Interviewer: The target is a Cupin 2 conserved barrel domain protein from Methanomicrobiales.

Target sequence: MYHKNNKDAFDKGVVFFSDIEIESDKKEWYEHPACKGVFLKDLVTGKDTDGRFSYHLVRVQKNCEVMDHDHETQWEFNRVIGGKGVFLMGDKEIVLAPGQTFVTPPKIHHTVSAYDDELSLLAVFIPALA

Starting minibinder: MKEDRIITQEELKEFVKEARKIFKKNGLPPPFKSLEKQSKDFPLTVRDLLNLIEAYIRQLFRLRKKYGFTKEELEEIKKSLEKTLEEIVNQ

Here is the predicted structure of the unmutated complex.
């Protein structure tokens, strides 16, 4: 039940700006170039924000993971919308579930893994990733 | 064991205590530092802990040259954690 409601809230809707609107269902999903089974949708990009931040939907398919990685310059904010998984960063370990939030500073390695269910995340990068 | 079963606070505390003994025996720092705090706001299932064990062992495998573990030693640690969880939830 919760997953079905969060699926619609996750993939659909409109991003409202002062002078434009961005429709989520008109943006294309693409696979992460380095992580099999990890898909992103760019809702707000650096072009929209003069490079200040970007905002993305992320899906991690069952039994896939965003491998141990870091971002050279970006802080990364993530909120779990659907599914379950595991987040590892240094000596921190968190079971991910809807409503959990994690923030990673630049240059800090972390992993995000999905197991039984596809994991759905809202991701913000500051400054913009794309 | 029923994997969608929610772990009680008492069972979780016992699991963390026993997991830390297993890690200490193997020369590793204590694991699962955030687990008890997380469980206060979000119930954890047996499946959640099994997935956490899997993720943690995969991380140790990636760091194995730092810690000096063989693949076989890591599998033994994984099995010990899984057996411990099973024993606790079947009490």
């Amino acid at each position: 039940m919760y997953h079905k409601n969060n699926k619609d809230a996750f993939d659909k809707g409109v991003v409202f700006f002062s002078d434009i609107e961005i429709e989520s269902d008109k943006k294309e999903w693409y696979e992460h170039p380095a992580c099999k089974g990890v898909f992103l949708k760019d809702l707000v990009t650096g072009k929209d924000t003069d490079g200040r931040f970007s905002y993305h939907l992320v899906r991690v398919q069952k039994n896939c993971e965003v491998m141990d990685h870091d971002h050279e310059t970006q802080w990364e904010f993530n909120r779990v919308i659907g599914g379950k998984g595991v987040f590892l960063m240094g000596d921190k370990e968190i079971v991910l579930a809807p409503g959990q939030t994690f923030v990673t500073p630049p240059k800090i390695h972390h992993t995000v893994s999905a197991y039984d269910d596809e994991l759905s995340l809202l991701a913000v990068f500051i400054p913009a990733l794309a | 064991m029923k994997e969608d079963r929610i772990i009680t606070q008492e069972e979780l505390k016992e699991f963390v205590k026993e997991a830390r003994k297993i890690f200490k025996k193997n020369g590793l720092p204590p694991p699962f530092k955030s687990l008890e705090k997380q469980s206060k706001d979000f119930p954890l299932t047996v499946r959640d802990l099994l997935n956490l064990i899997e993720a943690y062992i995969r991380q140790l495998f990636r760091l194995r040259k730092k810690y000096g573990f063989t693949k076989e030693e890591l599998e033994e640690i994984k099995k010990s954690l899984e057996k411990t969880l099973e024993e606790i939830v079947n009490q």

All structures and effects on binding here are computed predictions, not laboratory measurements.

What does Y56R do to the binder?

Designer: Predicted binding is improved. On the binder's third helix, Y56 only grazes the target's L88 and E93. Arginine lies against target D91 and E93, forms a salt bridge with E93 and donates a hydrogen bond to the backbone of D91. A long, positive side chain seems to suit this acidic patch, even though binder K33 loses its backbone hydrogen bond to E93. Y56R enters the working design.

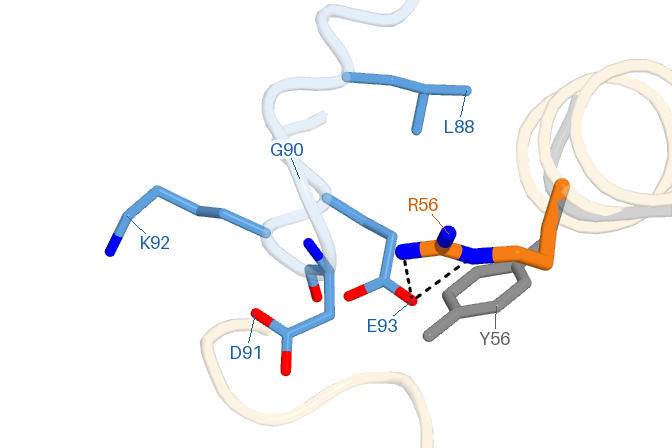
Y56R is shown with the old side chain in gray, the new one in orange and target residues, including D91 and E93, in blue. The close-ups each come from a single predicted structure, whose polar contacts are dashed; the discussion ignores those that don't recur across predictions.

Interviewer: How does F42Q fare?

Designer: It is predicted to be neutral. In this binder loop, phenylalanine rests against target Q100, while glutamine touches target A97 instead. The aromatic ring apparently offers no special advantage, and the working design keeps F42.

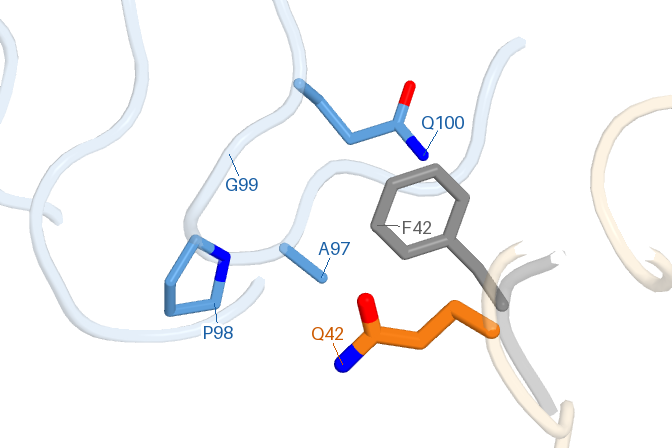
F42Q is shown beside target A97 and Q100.

Interviewer: What about Q38K?

Designer: That variant is a poorer predicted binder. Q38, on the binder's second helix, sits against target V95 and hydrogen bonds to its backbone. Lysine gives up both interactions and touches target I94. An amide can both donate and accept hydrogen bonds, which probably makes it the better partner for the backbone of this strand. Q38 stays.

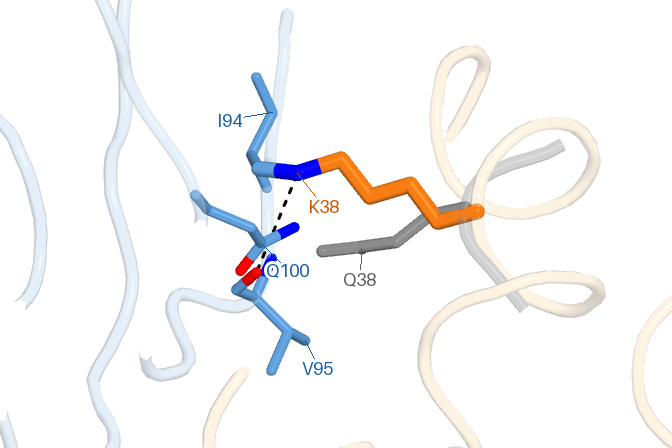
Q38K is shown with target I94, V95 and Q100.

Interviewer: And L44A?

Designer: Predicted binding is essentially unchanged. The binder's loop leucine reaches target V95, whereas the shorter alanine makes no lasting contact, and binder D48 also stops packing against target K84. These contacts appear dispensable here, but with nothing gained, L44 remains.

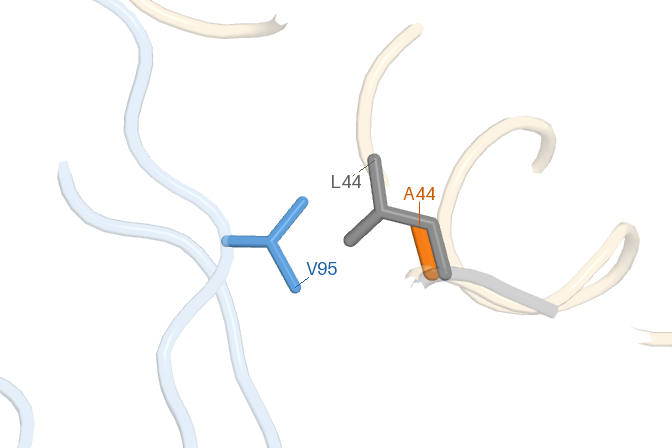
L44A is shown next to target V95.

Interviewer: What happens with E54M?

Designer: The substitution is predicted to be neutral. From the binder's third helix, glutamate and methionine both lean on target Y115, which suggests that this contact does not depend on charge. The working design retains E54.

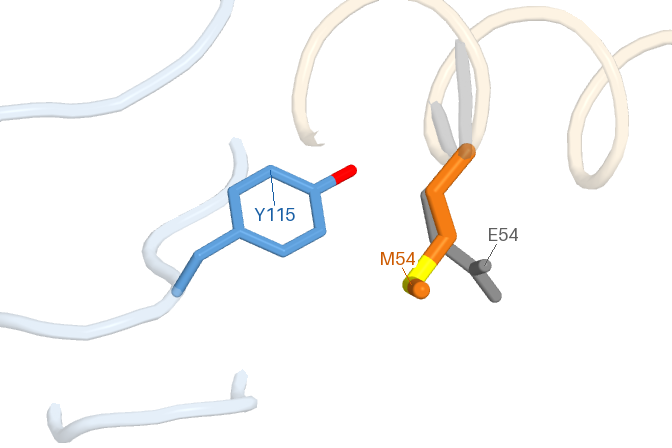
E54M is shown beside target Y115.

Interviewer: How does L44Y/R56A compare?

Designer: It is expected to be a weaker binder. Tyrosine at binder position 44 keeps leucine's contact with target V95, but alanine at 56 loses the salt bridge to target E93 and the hydrogen bond to the target backbone at D91. Losing arginine is the likelier cause, although this trial does not separate the substitutions. Neither is kept.

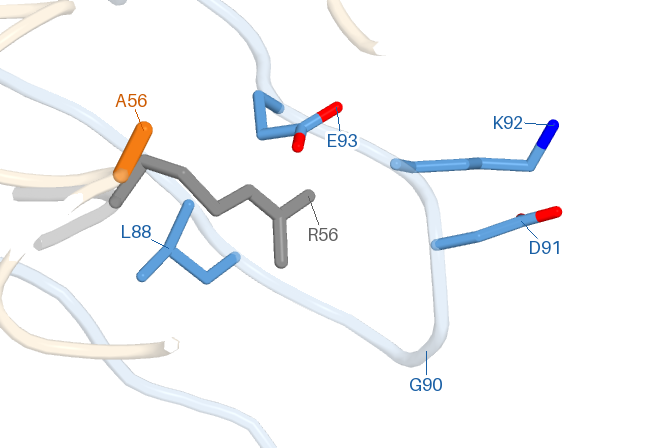
R56A is shown with the target segment from G90 to E93.

Interviewer: And F42A/R56E?

Designer: The pair is computed to be unfavorable. Alanine at binder position 42 no longer reaches target Q100. Glutamate at 56 still touches target E93, but sets a negative charge beside another where arginine forms a salt bridge. Repulsion is a plausible explanation, though F42A may contribute. The working design stays as it is.

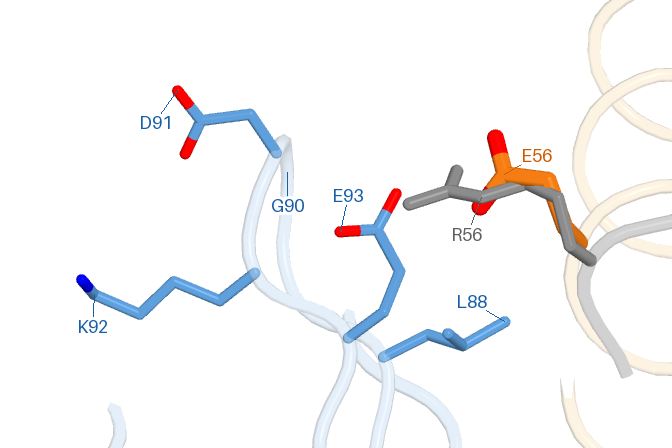
R56E is shown near target D91 and E93.

Interviewer: What comes of F42Q/F69A?

Designer: Predicted binding stays about the same. This time the binder's Q42 preserves the contact with target Q100 and adds hydrogen bonds to it and to the backbone of target V95. Binder loop position 69 has no steady contact with either side chain. Extra hydrogen bonds need not bring a gain, perhaps because polar groups must give up water to form them. The pair is set aside.

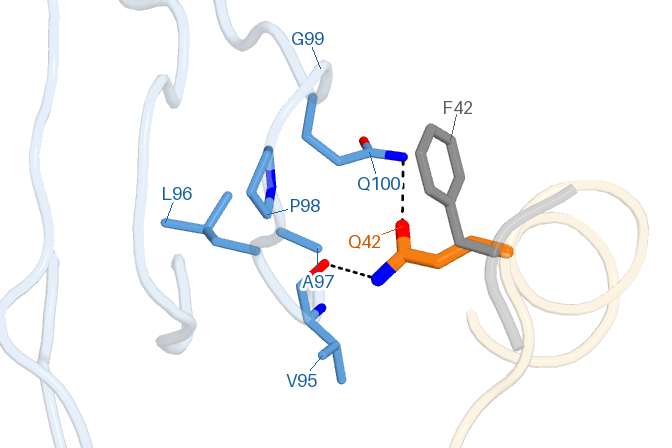
F42Q is shown along the target stretch from V95 to Q100.

Interviewer: What does N51K/L63E do?

Designer: It gives a better predicted binder. Both positions are on the binder's third helix. Lysine at 51 keeps asparagine's contact with target Y115 but loses its hydrogen bond to target D116. Glutamate at 63 replaces a leucine with no steady contact and comes near the like-charged target D68. Neither local change explains the gain.

Elsewhere, binder D48 gains a hydrogen bond to target Y115 and binder Q59 gains one to target D68, while some packing shifts along the helix. That rearrangement may be responsible, but neither substitution can be credited alone. Both join the working design.

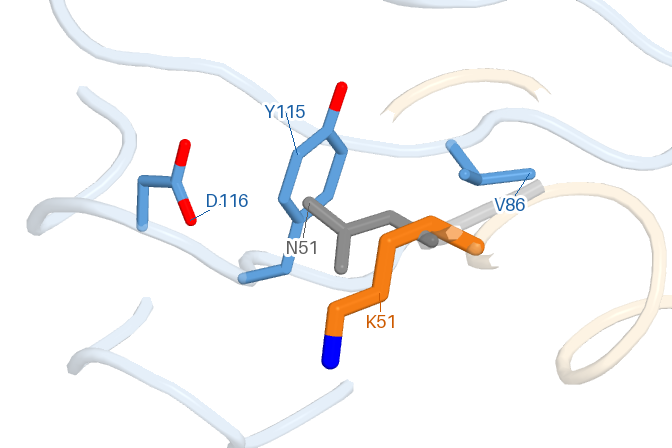
N51K is shown with target V86, Y115 and D116.

Interviewer: How about R47F?

Designer: It is predicted to be neutral. R47, on the binder's third helix, lies against target Y115 and forms a salt bridge with target D116. Phenylalanine keeps only the Y115 contact, so the salt bridge does not seem essential. R47 is retained.

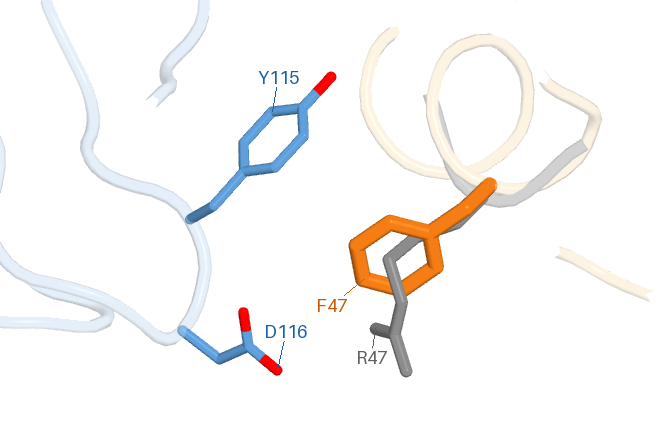
R47F is shown beside target Y115 and D116.

Interviewer: And F32H/R47M?

Designer: Predicted binding is largely unchanged. The binder's loop residue F32 touches target E93 and hydrogen bonds to it through the backbone. Histidine instead sits against target D91 and K92, pairing backbone to backbone with D91. Methionine at 47 loses the salt bridge and only brushes target Y115. Binder S34 picks up a hydrogen bond to the backbone of E93 as binder K33 loses its salt bridge to D91, so gains and losses may cancel. Neither substitution is carried forward.

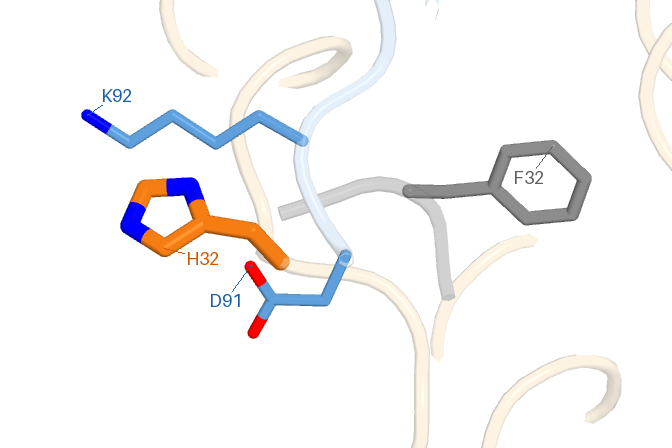
F32H is shown near target D91 and K92, with the old binder laid onto the new pose.

Interviewer: What is the result for R56N?

Designer: Predicted binding is reduced. In the working design, R56 forms a salt bridge with target E93 and now hydrogen bonds to the backbone of target G90. Asparagine manages a hydrogen bond to E93, but it is shorter and uncharged. Together with the tyrosine, alanine and glutamate variants, this suggests the site rewards reach combined with positive charge. R56 stays.

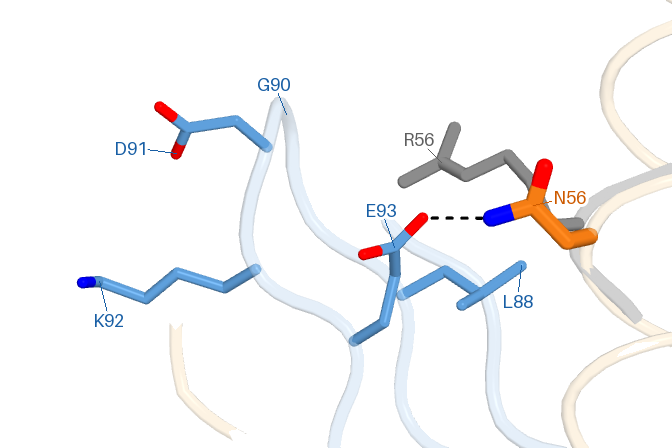
R56N is shown with target G90, D91 and E93.

Interviewer: What about D48Y?

Designer: It is predicted to be strongly deleterious. From the binder's third helix, D48 forms a salt bridge with target K84, touches target V95 and hydrogen bonds to target Y115. With tyrosine, the binder cannot be placed reliably on the target, so there are no new contacts to interpret. A bulky, neutral ring probably cannot stand in for a small carboxylate among those neighbors. D48 is kept.

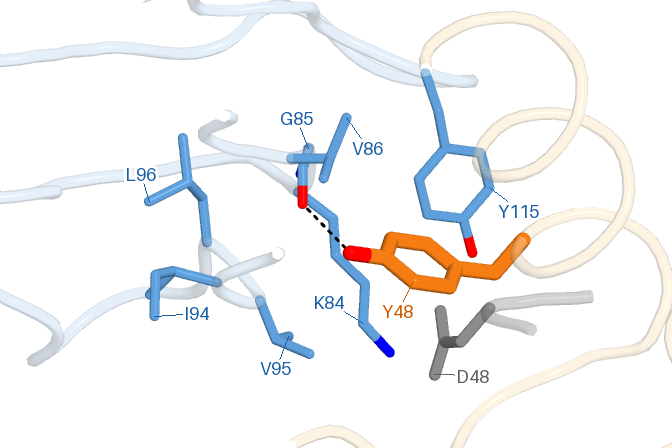
D48Y is shown among target K84, V95 and Y115.

Interviewer: How does P31S fare?

Designer: It is computed to be favorable. The binder's loop proline only skims target E93, and serine makes similarly faint contact with target D91 and E93. Its binder neighbors F32 and K33, however, gain backbone hydrogen bonds to the backbone of D91, while some contacts elsewhere lapse. Removing proline's rigid ring may let the loop settle against the target. P31S goes into the working design.

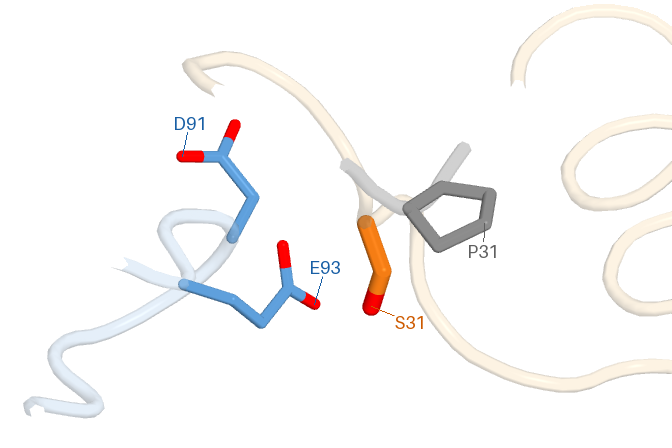
P31S is shown beside target D91 and E93.

Interviewer: And K17E/F61I?

Designer: That variant is expected to be a stronger binder. Position 17 is on the binder's first helix and 61 on its third, and neither holds a steady target contact before or after. The only interface difference is that binder R47 stops packing against target D116. The contacts do not explain the gain, and the two effects cannot be separated. Both substitutions are carried forward.

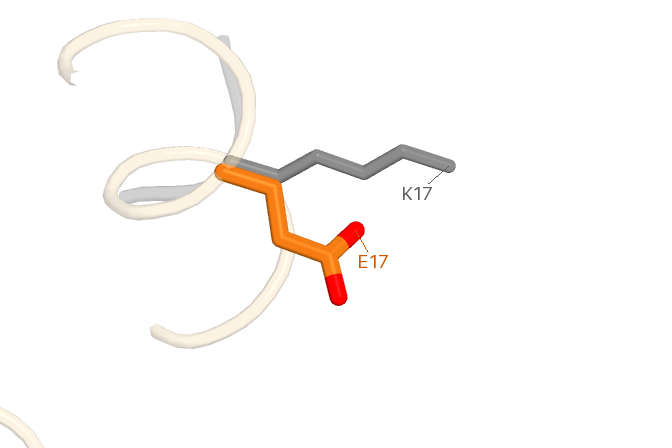
K17E is shown with no target residue close enough to be drawn.

Interviewer: What happens with F32W/D48Q?

Designer: Predicted binding is sharply reduced. In the working design, F32 engages target D91 and E93, and D48 engages target K84, V95 and Y115. The variant yields no trustworthy arrangement of the complex. Like tyrosine, glutamine removes the negative charge at 48, which fits a need for the salt bridge to K84, but the larger ring at 32 could also be responsible. The pair is dropped.

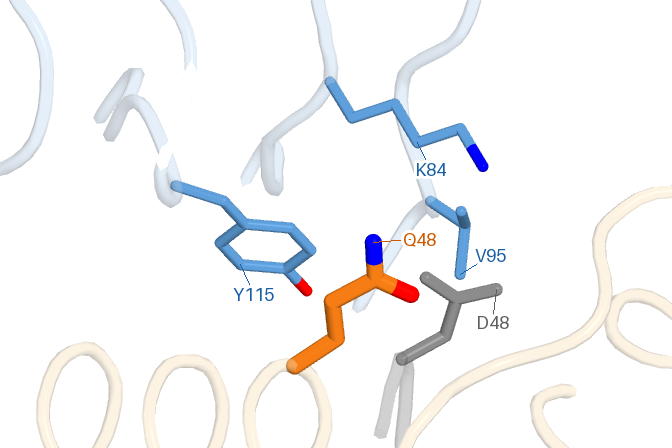
D48Q is shown with target K84, V95 and Y115.

Interviewer: How does L52V compare?

Designer: It is predicted to be neutral. Leucine on the binder's third helix touches target E93, and valine touches target V86 as well. Binder K51 gains a salt bridge to target D116, but binder F32 and K33 lose their backbone pairing with target D91. The trade appears even, and L52 remains.

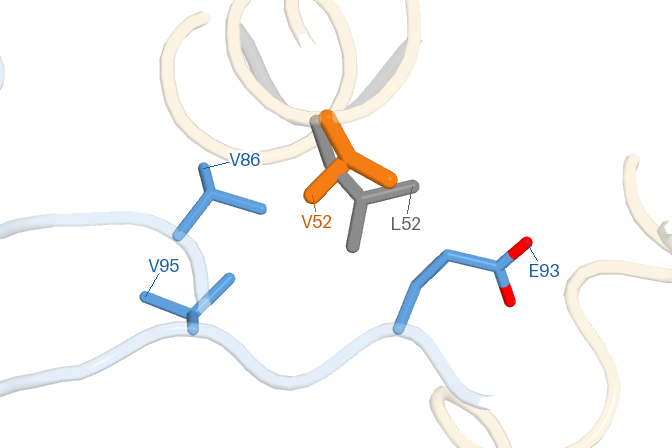
L52V is shown near target V86, E93 and V95.

Interviewer: Which design comes out best overall?

Designer: The working design carrying K17E/P31S/N51K/Y56R/F61I/L63E. It is a far better predicted binder than the start, and its interface is modelled with confidence.

Final sequence: MKEDRIITQEELKEFVEEARKIFKKNGLPPSFKSLEKQSKDFPLTVRDLLKLIEARIRQLIRERKKYGFTKEELEEIKKSLEKTLEEIVNQ

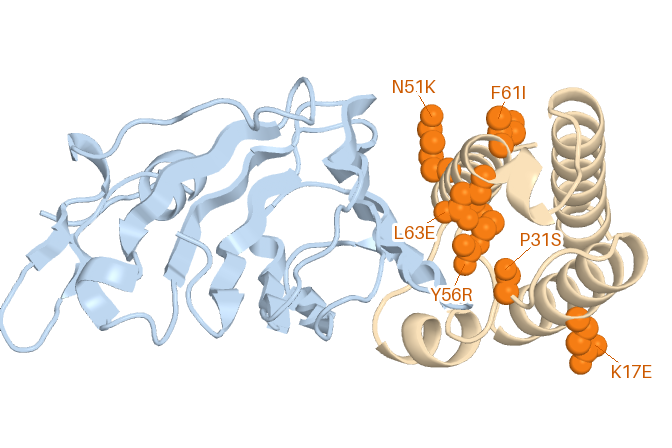
The whole final complex is shown with the target in pale blue, the binder in pale orange and the side chains that differ from the start as orange spheres.

Interviewer: What does this target want from a binder?

Designer: The predictions favor matched charges and hydrogen bonds to the target's backbone. The clearest preferences are a small acid at binder position 48, facing target K84 and Y115; arginine at 56, reaching target E93 and the nearby backbone; and glutamine at 38, bonding to the backbone of target V95. They also favor serine over proline at binder position 31, with the adjoining loop pairing with target D91. N51K/L63E and K17E/F61I are supported only as pairs.

In the final model, binder A55 and Q59 also cover the hydrophobic target residues V86 and L88, and binder R58 and R62 form salt bridges with target E65, though no trial tests those positions. Binder positions 42, 44, 47, 52 and 54 each accept a different side chain with little predicted effect, so a contact alone does not show that a residue matters. The predictions argue against a bulky or uncharged residue at 48, a short or acidic one at 56, and lysine at 38.